Student: The target is a putative pre-16S rRNA nuclease from the Parcubacteria group.

Target sequence: MKILAIDYGEKRIGLAVGDSGSKIAFSRGIIQNSAHVYEELKKFCVKESIEKIIVGLPLSLSGEDSEQTKGTRVFAERLHQEIGAPVEFIDERLTSVQAQKLHPEKEHIDDLAAALLLEQYFRS

Starting nanobody, numbered sequentially: QVQLQESGGGLVQAGGSLRLSCAVSGITVSSSILYWYRQAPGKQRELVAIISGDIPPFYADSAKGRFTISRDNTKNTVYLQMDNLKPEDTAVYYCNALRGASQYWGQGTQVTVSS

Backbone model:
Amino acid sequence: MKILAIDYGEKRIGLAVGDSGSKIAFSRGIIQNSAHVYEELKKFCVKESIEKIIVGLPLSLSGEDSEQTKGTRVFAERLHQEIGAPVEFIDERLTSVQAQKLHPEKEHIDDLAAALLLEQYFRS
Amino acid sequence: QVQLQESGGGLVQAGGSLRLSCAVSGITVSSSILYWYRQAPGKQRELVAIISGDIPPFYADSAKGRFTISRDNTKNTVYLQMDNLKPEDTAVYYCNALRGASQYWGQGTQVTVSS
Repeated sequence: MKILAIDYGEKRIGLAVGDSGSKIAFSRGIIQNSAHVYEELKKFCVKESIEKIIVGLPLSLSGEDSEQTKGTRVFAERLHQEIGAPVEFIDERLTSVQAQKLHPEKEHIDDLAAALLLEQYFRS
Repeated sequence: QVQLQESGGGLVQAGGSLRLSCAVSGITVSSSILYWYRQAPGKQRELVAIISGDIPPFYADSAKGRFTISRDNTKNTVYLQMDNLKPEDTAVYYCNALRGASQYWGQGTQVTVSS
């Protein structure tokens, strides 16, 4: 099963792809979170034959939805509507990249974060 | 029809132990991410523990070494074993599940630790 993992941000979206058989995740770059993002992701999912999408969910420490959490849920719902593939959340706190996200750099680490989310999904 | 029901709370003296249970219906615990949260009077709710699949559980610093999250897939139930309890552990404890795109909350169970 080909799986797309997404590290969603307001400005940038990190991508990773893997197969549930090999359980290896590969970074697939970063795209801009523009008005065309769903069209770009639909085209990407067709090209890569994606069957399931995993989105990192940035829950607050209280477990309440923050504004970032709400934005991620809206994105995931729209993504499911546009692409038709099942969309599932994974808790970003379960990944080894959690500390790296607390210190975001401007060097496009978002697709590495997506790959780590997918690696954690394969272990879960 | 997803339902989470906490039980096992109560009054206990400092240094004592309690085991909380969260009975789950409508979804399976084996395919969900399960959480314990707590909320002390006048405080924000805070994470206590996370269990998912066969990976090692995650614990908040306040819980490490004293609390153990576990599950029984045949009973579809999640547990929180709480040892060496302190007055600071006094809170309502909530079970929470993340399954696919949805989250579900229990109603909470009160834990009171007297000095």

All structures and binding outcomes here are computed from models rather than measured.

How does Ile33→His/Ala101→Leu affect the binder's recognition of the target? Ile33 in CDR1 rests against the target's Ile90, and Ala101 in CDR3 against its Phe89.

Tutor: Predicted recognition improves, making this the running best. His33 lies against the target's Asp91, while Leu101 reaches its Ala76, Val87, Glu88 and Phe89. The longer side chain plausibly covers this largely nonpolar patch better, though the changes came together and the framework contacts also shift.

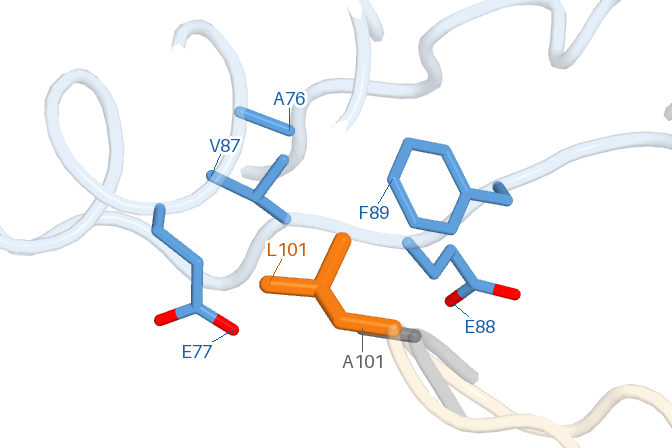
Ala101→Leu beside the target's Ala76, Val87, Glu88 and Phe89, with the old side chain gray, the new one orange and target residues blue. Only one of the repeated predictions is pictured each time, with dashes for its possible hydrogen bonds; some don't hold up in repeat predictions, and the text doesn't count them.

Student: What happens to binding with Ser52→Pro/Gly53→Ser/Gly100→Glu? In CDR2, Ser52 and Gly53 only graze the target's Leu94 and Ser124, respectively. Gly100 in CDR3 makes a backbone-to-backbone hydrogen bond with its Phe89.

Tutor: Predicted binding gets much weaker, and no reliable complex emerges. Glu100 might repel the target's Glu88, or proline might distort CDR2.

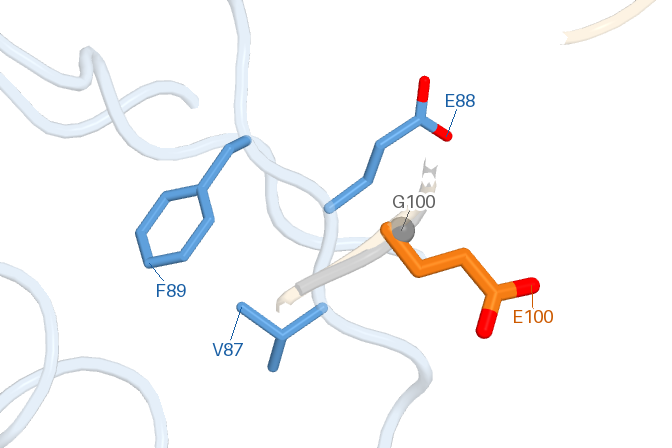
Gly100→Glu near the target's Val87, Glu88 and Phe89.

Student: Should Ser52→Leu/Gly53→Leu go into affinity maturation? These are the same two lightly contacting residues.

Tutor: No; the pair seems to undermine predicted binding severely, leaving the docking uncertain. The loop may need glycine's flexibility at 53, but either leucine could be responsible.

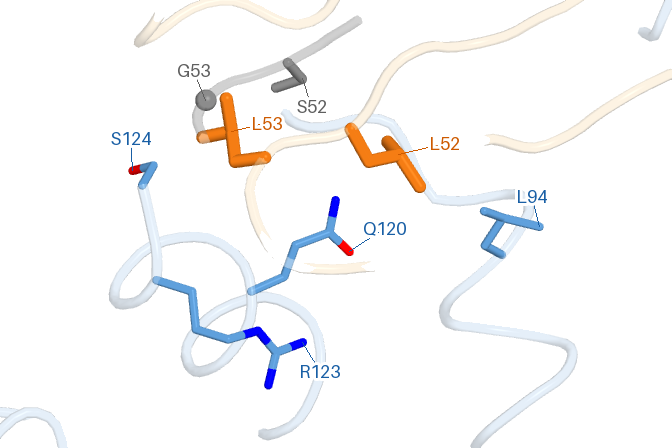
Ser52→Leu/Gly53→Leu near the target's Leu94, Gln120, Arg123 and Ser124.

Student: Say whether Tyr35→Trp hurts or helps. This CDR1 tyrosine lies against the target's Asp91 and hydrogen-bonds to it.

Tutor: It hurts predicted binding badly, and the binder has no dependable placement. Tryptophan is still aromatic, but it is bulkier and lacks the hydroxyl, so tyrosine's particular fit to the target's carboxylate probably matters.

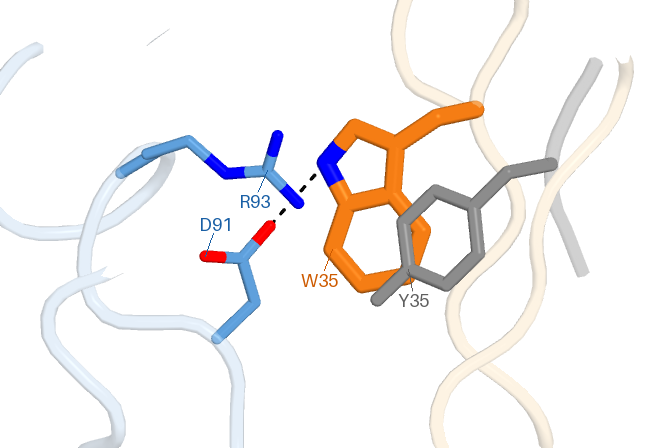
Tyr35→Trp beside the target's Asp91 and Arg93.

Student: If Gly100→Pro were built, would it beat the running best? Gly100 supplies that backbone bond to the target's Phe89.

Tutor: Probably not; it is predicted to fall far short, with no convincing bound arrangement. Proline has no backbone NH and restricts the chain's shape, and either could spoil pairing with the target's strand.

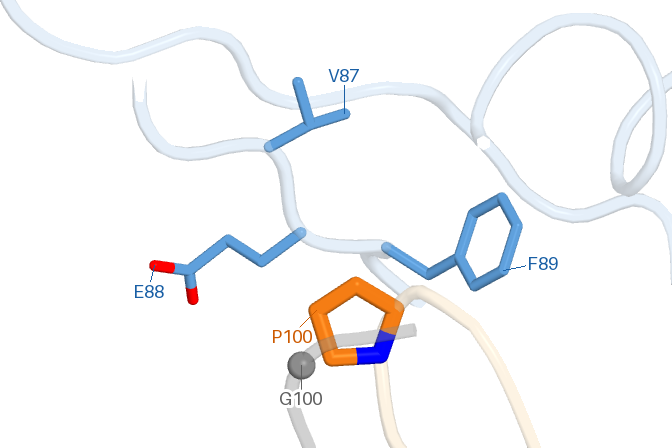
Gly100→Pro laid onto the earlier design's pose, near the target's Val87, Glu88 and Phe89.

Student: Could you help me understand the effect of Tyr35→Met/Phe58→Tyr/Gln103→Pro? Tyr35 bonds to the target's Asp91, Phe58 in CDR2 brushes its Leu94, and Gln103 in CDR3 hydrogen-bonds to its Arg73.

Tutor: Predicted recognition suffers greatly, and the complex is unresolved. Methionine and proline cannot reproduce the two side-chain hydrogen bonds, which may explain it. We learn little about Tyr58 itself.

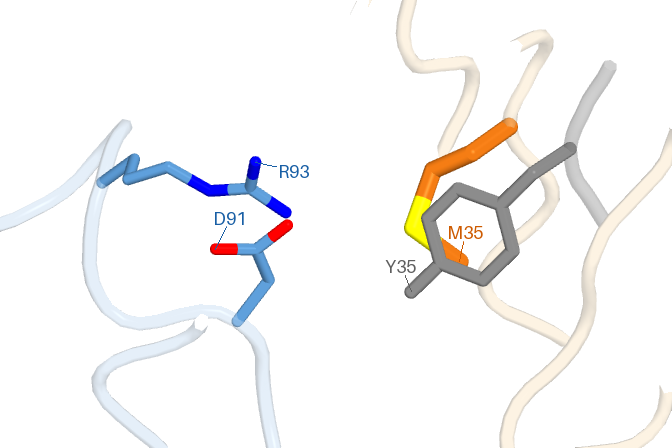
Tyr35→Met beside the target's Asp91 and Arg93.

Student: What if we go with Tyr35→Asn/Ile55→Leu/Leu101→Thr? Besides Tyr35's bond, this involves Ile55 in CDR2, currently against the target's Leu94, and Leu101 on the patch around its Phe89.

Tutor: Modelled binding weakens sharply, with no trustworthy docking. Asparagine may be too short to reach the target's Asp91, and threonine offers less nonpolar surface than leucine.

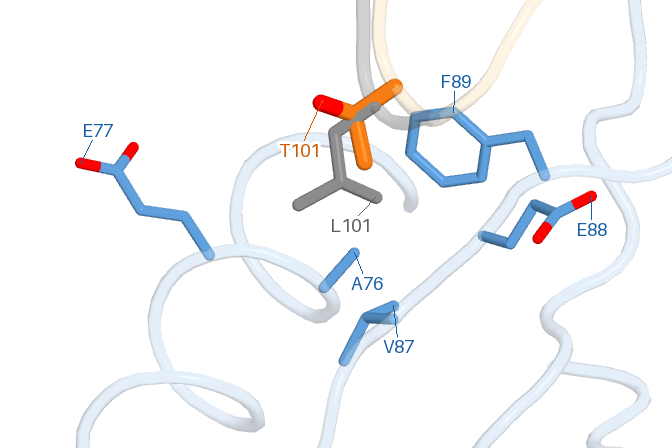
Leu101→Thr near the target's Ala76, Val87, Glu88 and Phe89.

Student: Is Tyr35→Arg/Gly53→Leu one for affinity maturation? Tyr35 meets the target's Asp91, and Gly53 skims its Ser124.

Tutor: No; predicted binding drops steeply and no clear complex forms. Arginine could in principle pair with the target's Asp91, but its Arg93 is close and might repel it. Leu53 is also a suspect.

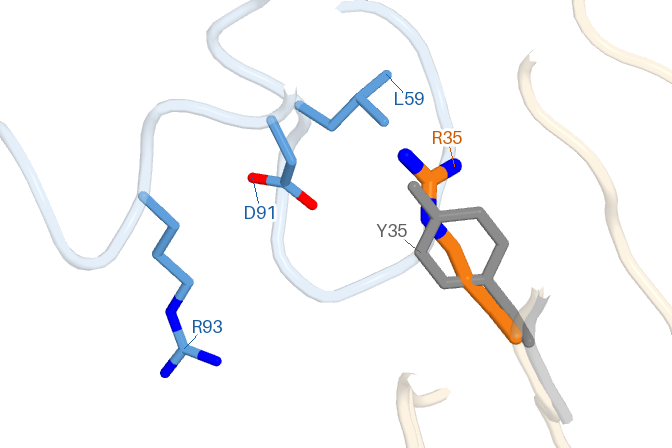
Tyr35→Arg near the target's Leu59, Asp91 and Arg93.

Student: Does Ile55→Ala/Gly100→His hurt or help? The old residues touch the target's Leu94 and the backbone of its Phe89, respectively.

Tutor: It hurts predicted binding. His100 keeps the backbone bond, so glycine isn't required for that. Ala55 makes only glancing contact with the target's Gln120 and Arg123. Reduced packing there could account for the drop, as could histidine's bulk.

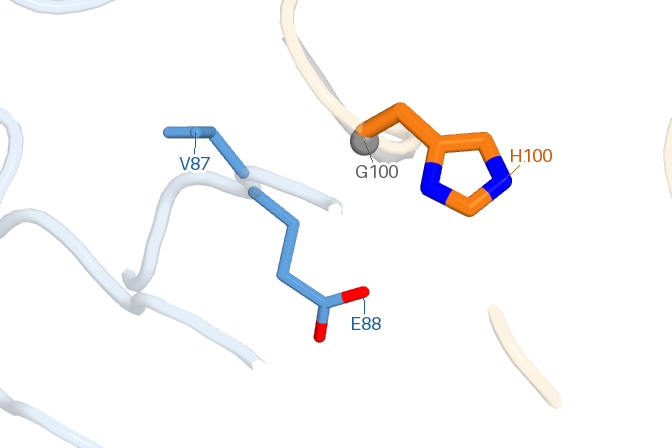
Gly100→His beside the target's Val87 and Glu88.

Student: Would Tyr35→Glu/Ile55→Tyr/Leu101→Met outdo the running best? The present residues sit on the target's Asp91, its Leu94 and its Phe89 patch.

Tutor: Probably not; it is predicted to fall short. Glu35 forms a salt bridge with the target's Arg93 but brings a like charge close to its Asp91. Tyr55 lies against the target's Leu94, Gln120 and Arg123 and hydrogen-bonds to its Gln98, while Met101 keeps the patch except for Glu88. Charge repulsion may outweigh the added contacts.

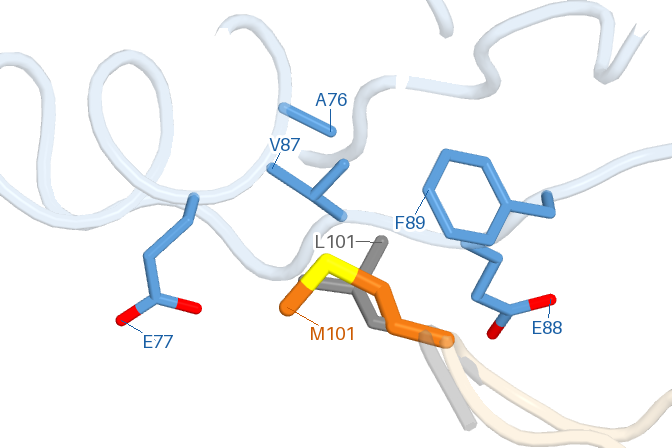
Leu101→Met near the target's Ala76, Val87, Glu88 and Phe89.

Student: How would His33→Ile/Gly100→Pro/Gln103→Asp affect recognition? His33 touches the target's Asp91, while Gly100 and Gln103 bond to its Phe89 and Arg73.

Tutor: Predicted recognition suffers heavily, without a credible pose. Pro100 did that alone, so we can't judge the other changes from this variant.

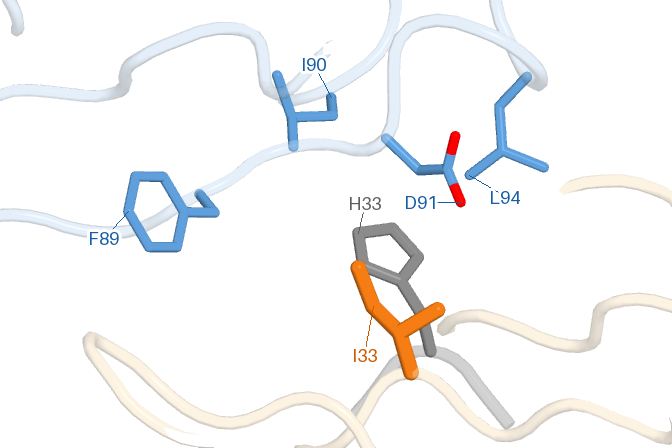
His33→Ile near the target's Phe89, Ile90, Asp91 and Leu94.

Student: What happens with Tyr35→Leu/Leu98→Val? Tyr35 bonds to the target's Asp91, and Leu98 in CDR3 nestles against its Leu57 and Phe89.

Tutor: Expected binding gets far weaker, and the placement is unreliable. Leucine cannot offer tyrosine's hydrogen bond, and the shorter valine may leave a gap on the target's hydrophobic surface.

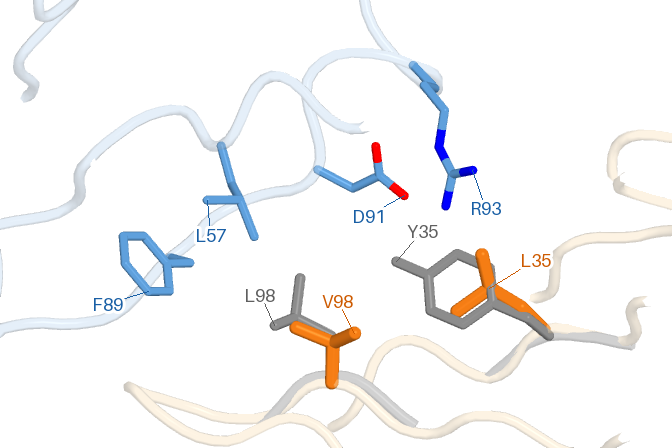
Tyr35→Leu/Leu98→Val laid onto the earlier design's pose, near the target's Leu57, Phe89, Asp91 and Arg93.

Student: Should Leu101→Gly go into the maturation round? Leu101 covers the target's Ala76, Val87, Glu88 and Phe89.

Tutor: No; it severely undermines predicted binding, and no well-defined complex remains. As a lone change, it shows that this position matters. Glycine presumably both uncovers the patch and loosens the loop.

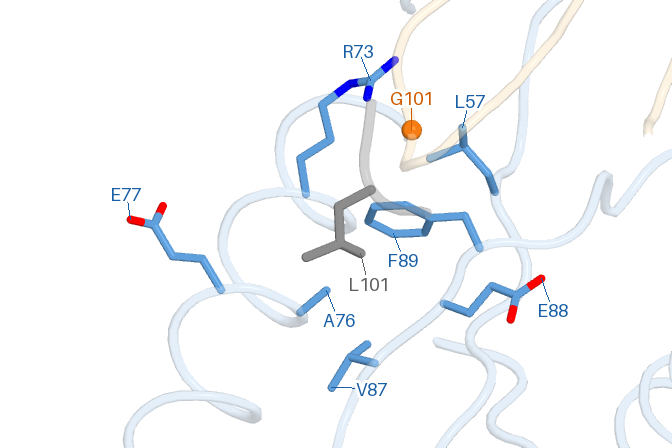
Leu101→Gly near the target's Ala76, Val87, Glu88 and Phe89.

Student: Say whether His33→Glu/Ile55→Asp helps or hurts. His33 rests on the target's Asp91, and Ile55 on its Leu94.

Tutor: It hurts greatly in the prediction, leaving the binder's position in doubt. Glu33 would put a negative charge beside the target's Asp91, a plausible cause, though Asp55's share is unknown.

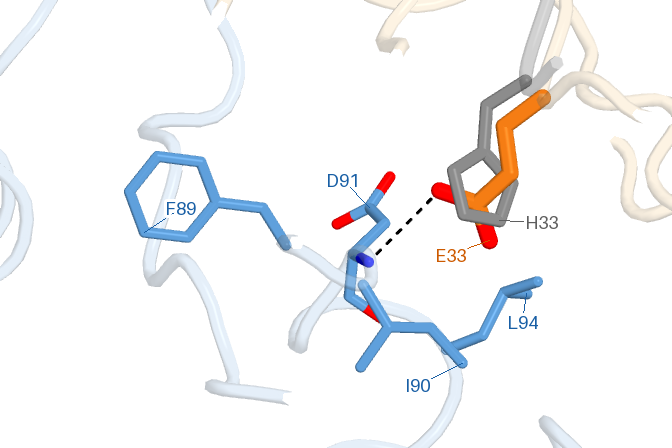
His33→Glu near the target's Phe89, Ile90, Asp91 and Leu94.

Student: Assuming Asp54→Asn/Ile55→Tyr/Gly100→Ala were built, would it beat the running best? Asp54 in CDR2 grazes the target's Arg123, Ile55 touches its Leu94, and Gly100 pairs with its Phe89.

Tutor: Probably not; they are predicted to be about even. Ala100 keeps the backbone bond and Asn54 stays peripheral. Tyr55 spreads over the target's Leu94, Gln120, Arg123 and Ser124 and hydrogen-bonds to the backbone of its Gln120. The contacts don't explain why this brings no net gain.

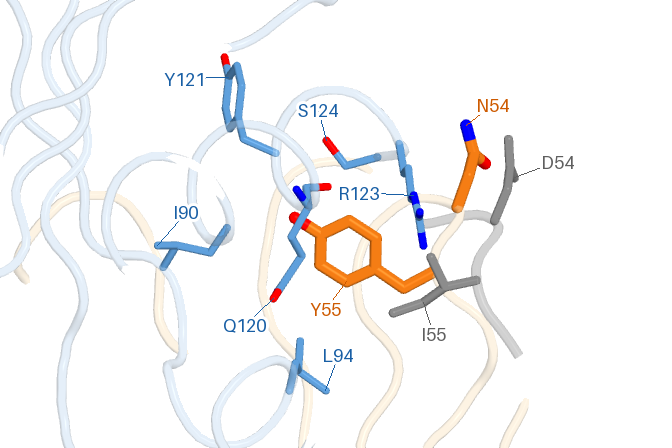
Asp54→Asn/Ile55→Tyr near the target's Leu94, Gln120, Arg123 and Ser124.

Student: What is the effect of Ser52→Phe/Ile55→Gln/Leu98→Thr on recognition? Ser52 skims the target's Leu94, Ile55 lies against it, and Leu98 sits on the target's Leu57 and Phe89.

Tutor: Predicted recognition is much poorer, with no settled docking. A smaller, more polar residue at 98 probably suits that hydrophobic surface badly, but the three effects can't be separated.

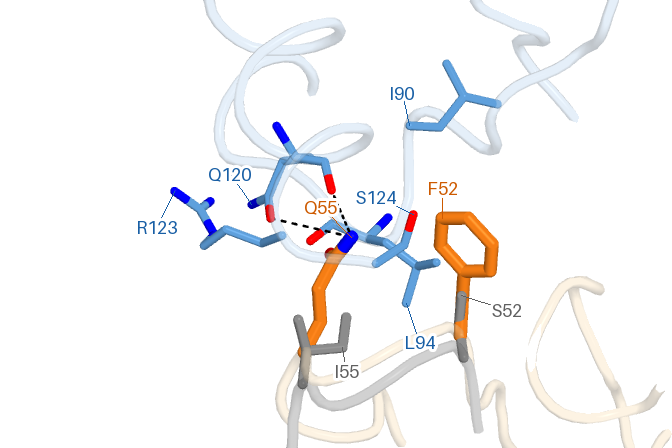
Ser52→Phe/Ile55→Gln near the target's Ile90, Leu94, Gln120 and Ser124.

Student: What happens to binding with Ser52→Tyr alone? Again, the serine hardly reaches the target's Leu94.

Tutor: Predicted binding improves greatly, and this becomes the running best. Tyr52 lies against the target's Ile90, Leu94, Gln120 and Ser124, and hydrogen-bonds to that serine. The binder's His33 also gains a bond to the backbone of the target's Asp91. The ring seems to fill unused space while its hydroxyl finds a partner. Phenylalanine lacks that hydroxyl, but it came with other changes, so the comparison is only suggestive.

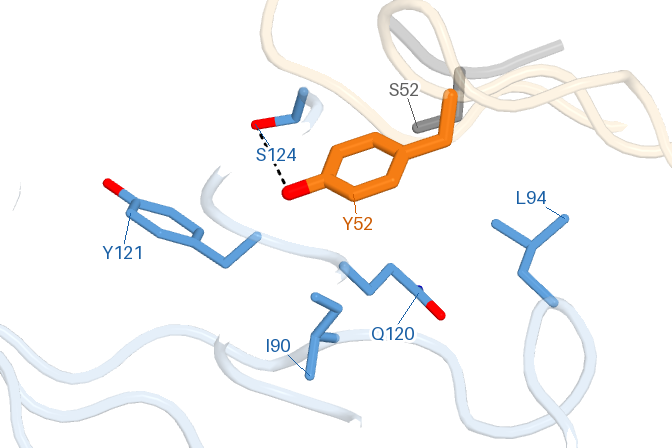
Ser52→Tyr among the target's Ile90, Leu94, Gln120 and Ser124.

Student: Should Ile55→Asp/Gln103→Tyr go into affinity maturation? Ile55 now rests on the target's Gln120 and Arg123, and Gln103 hydrogen-bonds to its Arg73.

Tutor: No; as it stands, this pair greatly undermines predicted binding. Asp55 makes a salt bridge with the target's Arg123 but leaves its Gln120. Tyr103 touches the target's Leu59 and loses the bond to its Arg73. Perhaps the ring is too poorly seated to repay that loss.

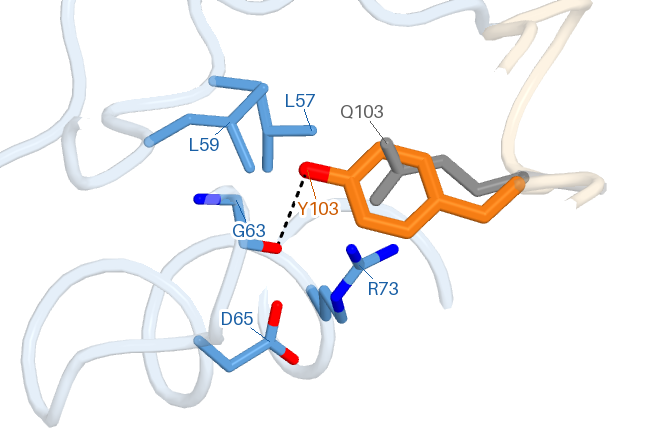
Gln103→Tyr near the target's Leu59, Gly63 and Arg73.

Student: Does Ile55→Asp/Ser102→Gly/Gln103→Tyr hurt or help? Ile55 and Gln103 start from those same contacts, and Ser102 in CDR3 has no steady contact with the target.

Tutor: It helps predicted binding, and all three changes are carried forward. Asp55 again pairs with the target's Arg123, while Tyr103 now lies against its Leu59 and Arg73 and hydrogen-bonds to the backbone of its Gly63. Gly102 has no steady contact either, yet it is the only difference from the previous variant. Its flexibility probably lets the neighbouring tyrosine settle, although Tyr52 loses contact with the target's Leu94.

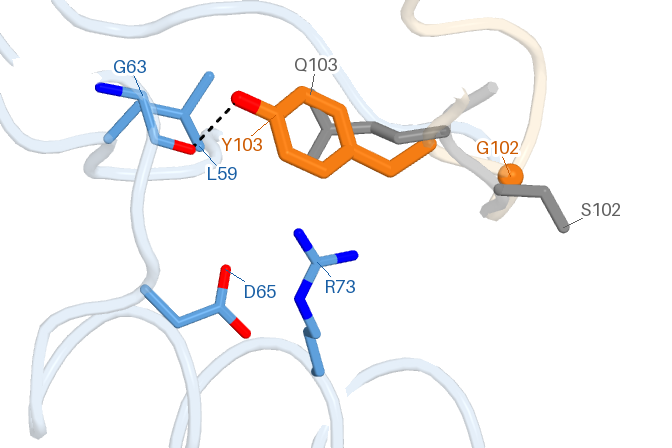
Ser102→Gly/Gln103→Tyr near the target's Leu59, Gly63 and Arg73.

Student: Which design is best overall, and what does this target want from a binder?

Tutor: That last variant, predicted to bind far better than the start. It carries Ile33→His/Ser52→Tyr/Ile55→Asp/Ala101→Leu/Ser102→Gly/Gln103→Tyr.

Final sequence: QVQLQESGGGLVQAGGSLRLSCAVSGITVSSSHLYWYRQAPGKQRELVAIIYGDDPPFYADSAKGRFTISRDNTKNTVYLQMDNLKPEDTAVYYCNALRGLGYYWGQGTQVTVSS

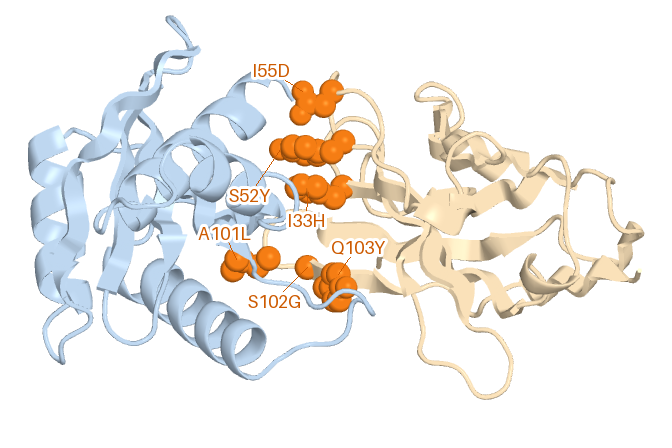
The whole final complex, with the target pale blue, the binder pale orange and side chains that differ from the start as orange spheres.

The predictions favor a binder centred on the target's strand from Val87 to Asp91. That means Tyr35 bonded to the target's Asp91 with His33 alongside, leucines at 98 and 101 covering the nonpolar surface around its Phe89, and a residue at 100, such as glycine, that can pair with its backbone.

On one flank, they favor Tyr52 reaching the target's Ile90, Gln120 and Ser124, with Asp55 accommodated opposite its Arg123. On the other, they favor Tyr103 against the target's Leu59 and Arg73, provided Gly102 comes with it. The unchanged framework residues Tyr37, Arg45 and Leu47 add hydrogen bonds to the target's Arg93, Ser62 and Leu61, respectively.

The clearest things to avoid are proline at 100, glycine at 101 and replacing Tyr35. Variants that shrink Leu98, replace Gly53 or put an acid near the target's Asp91 also fare poorly in the predictions, though always alongside other changes.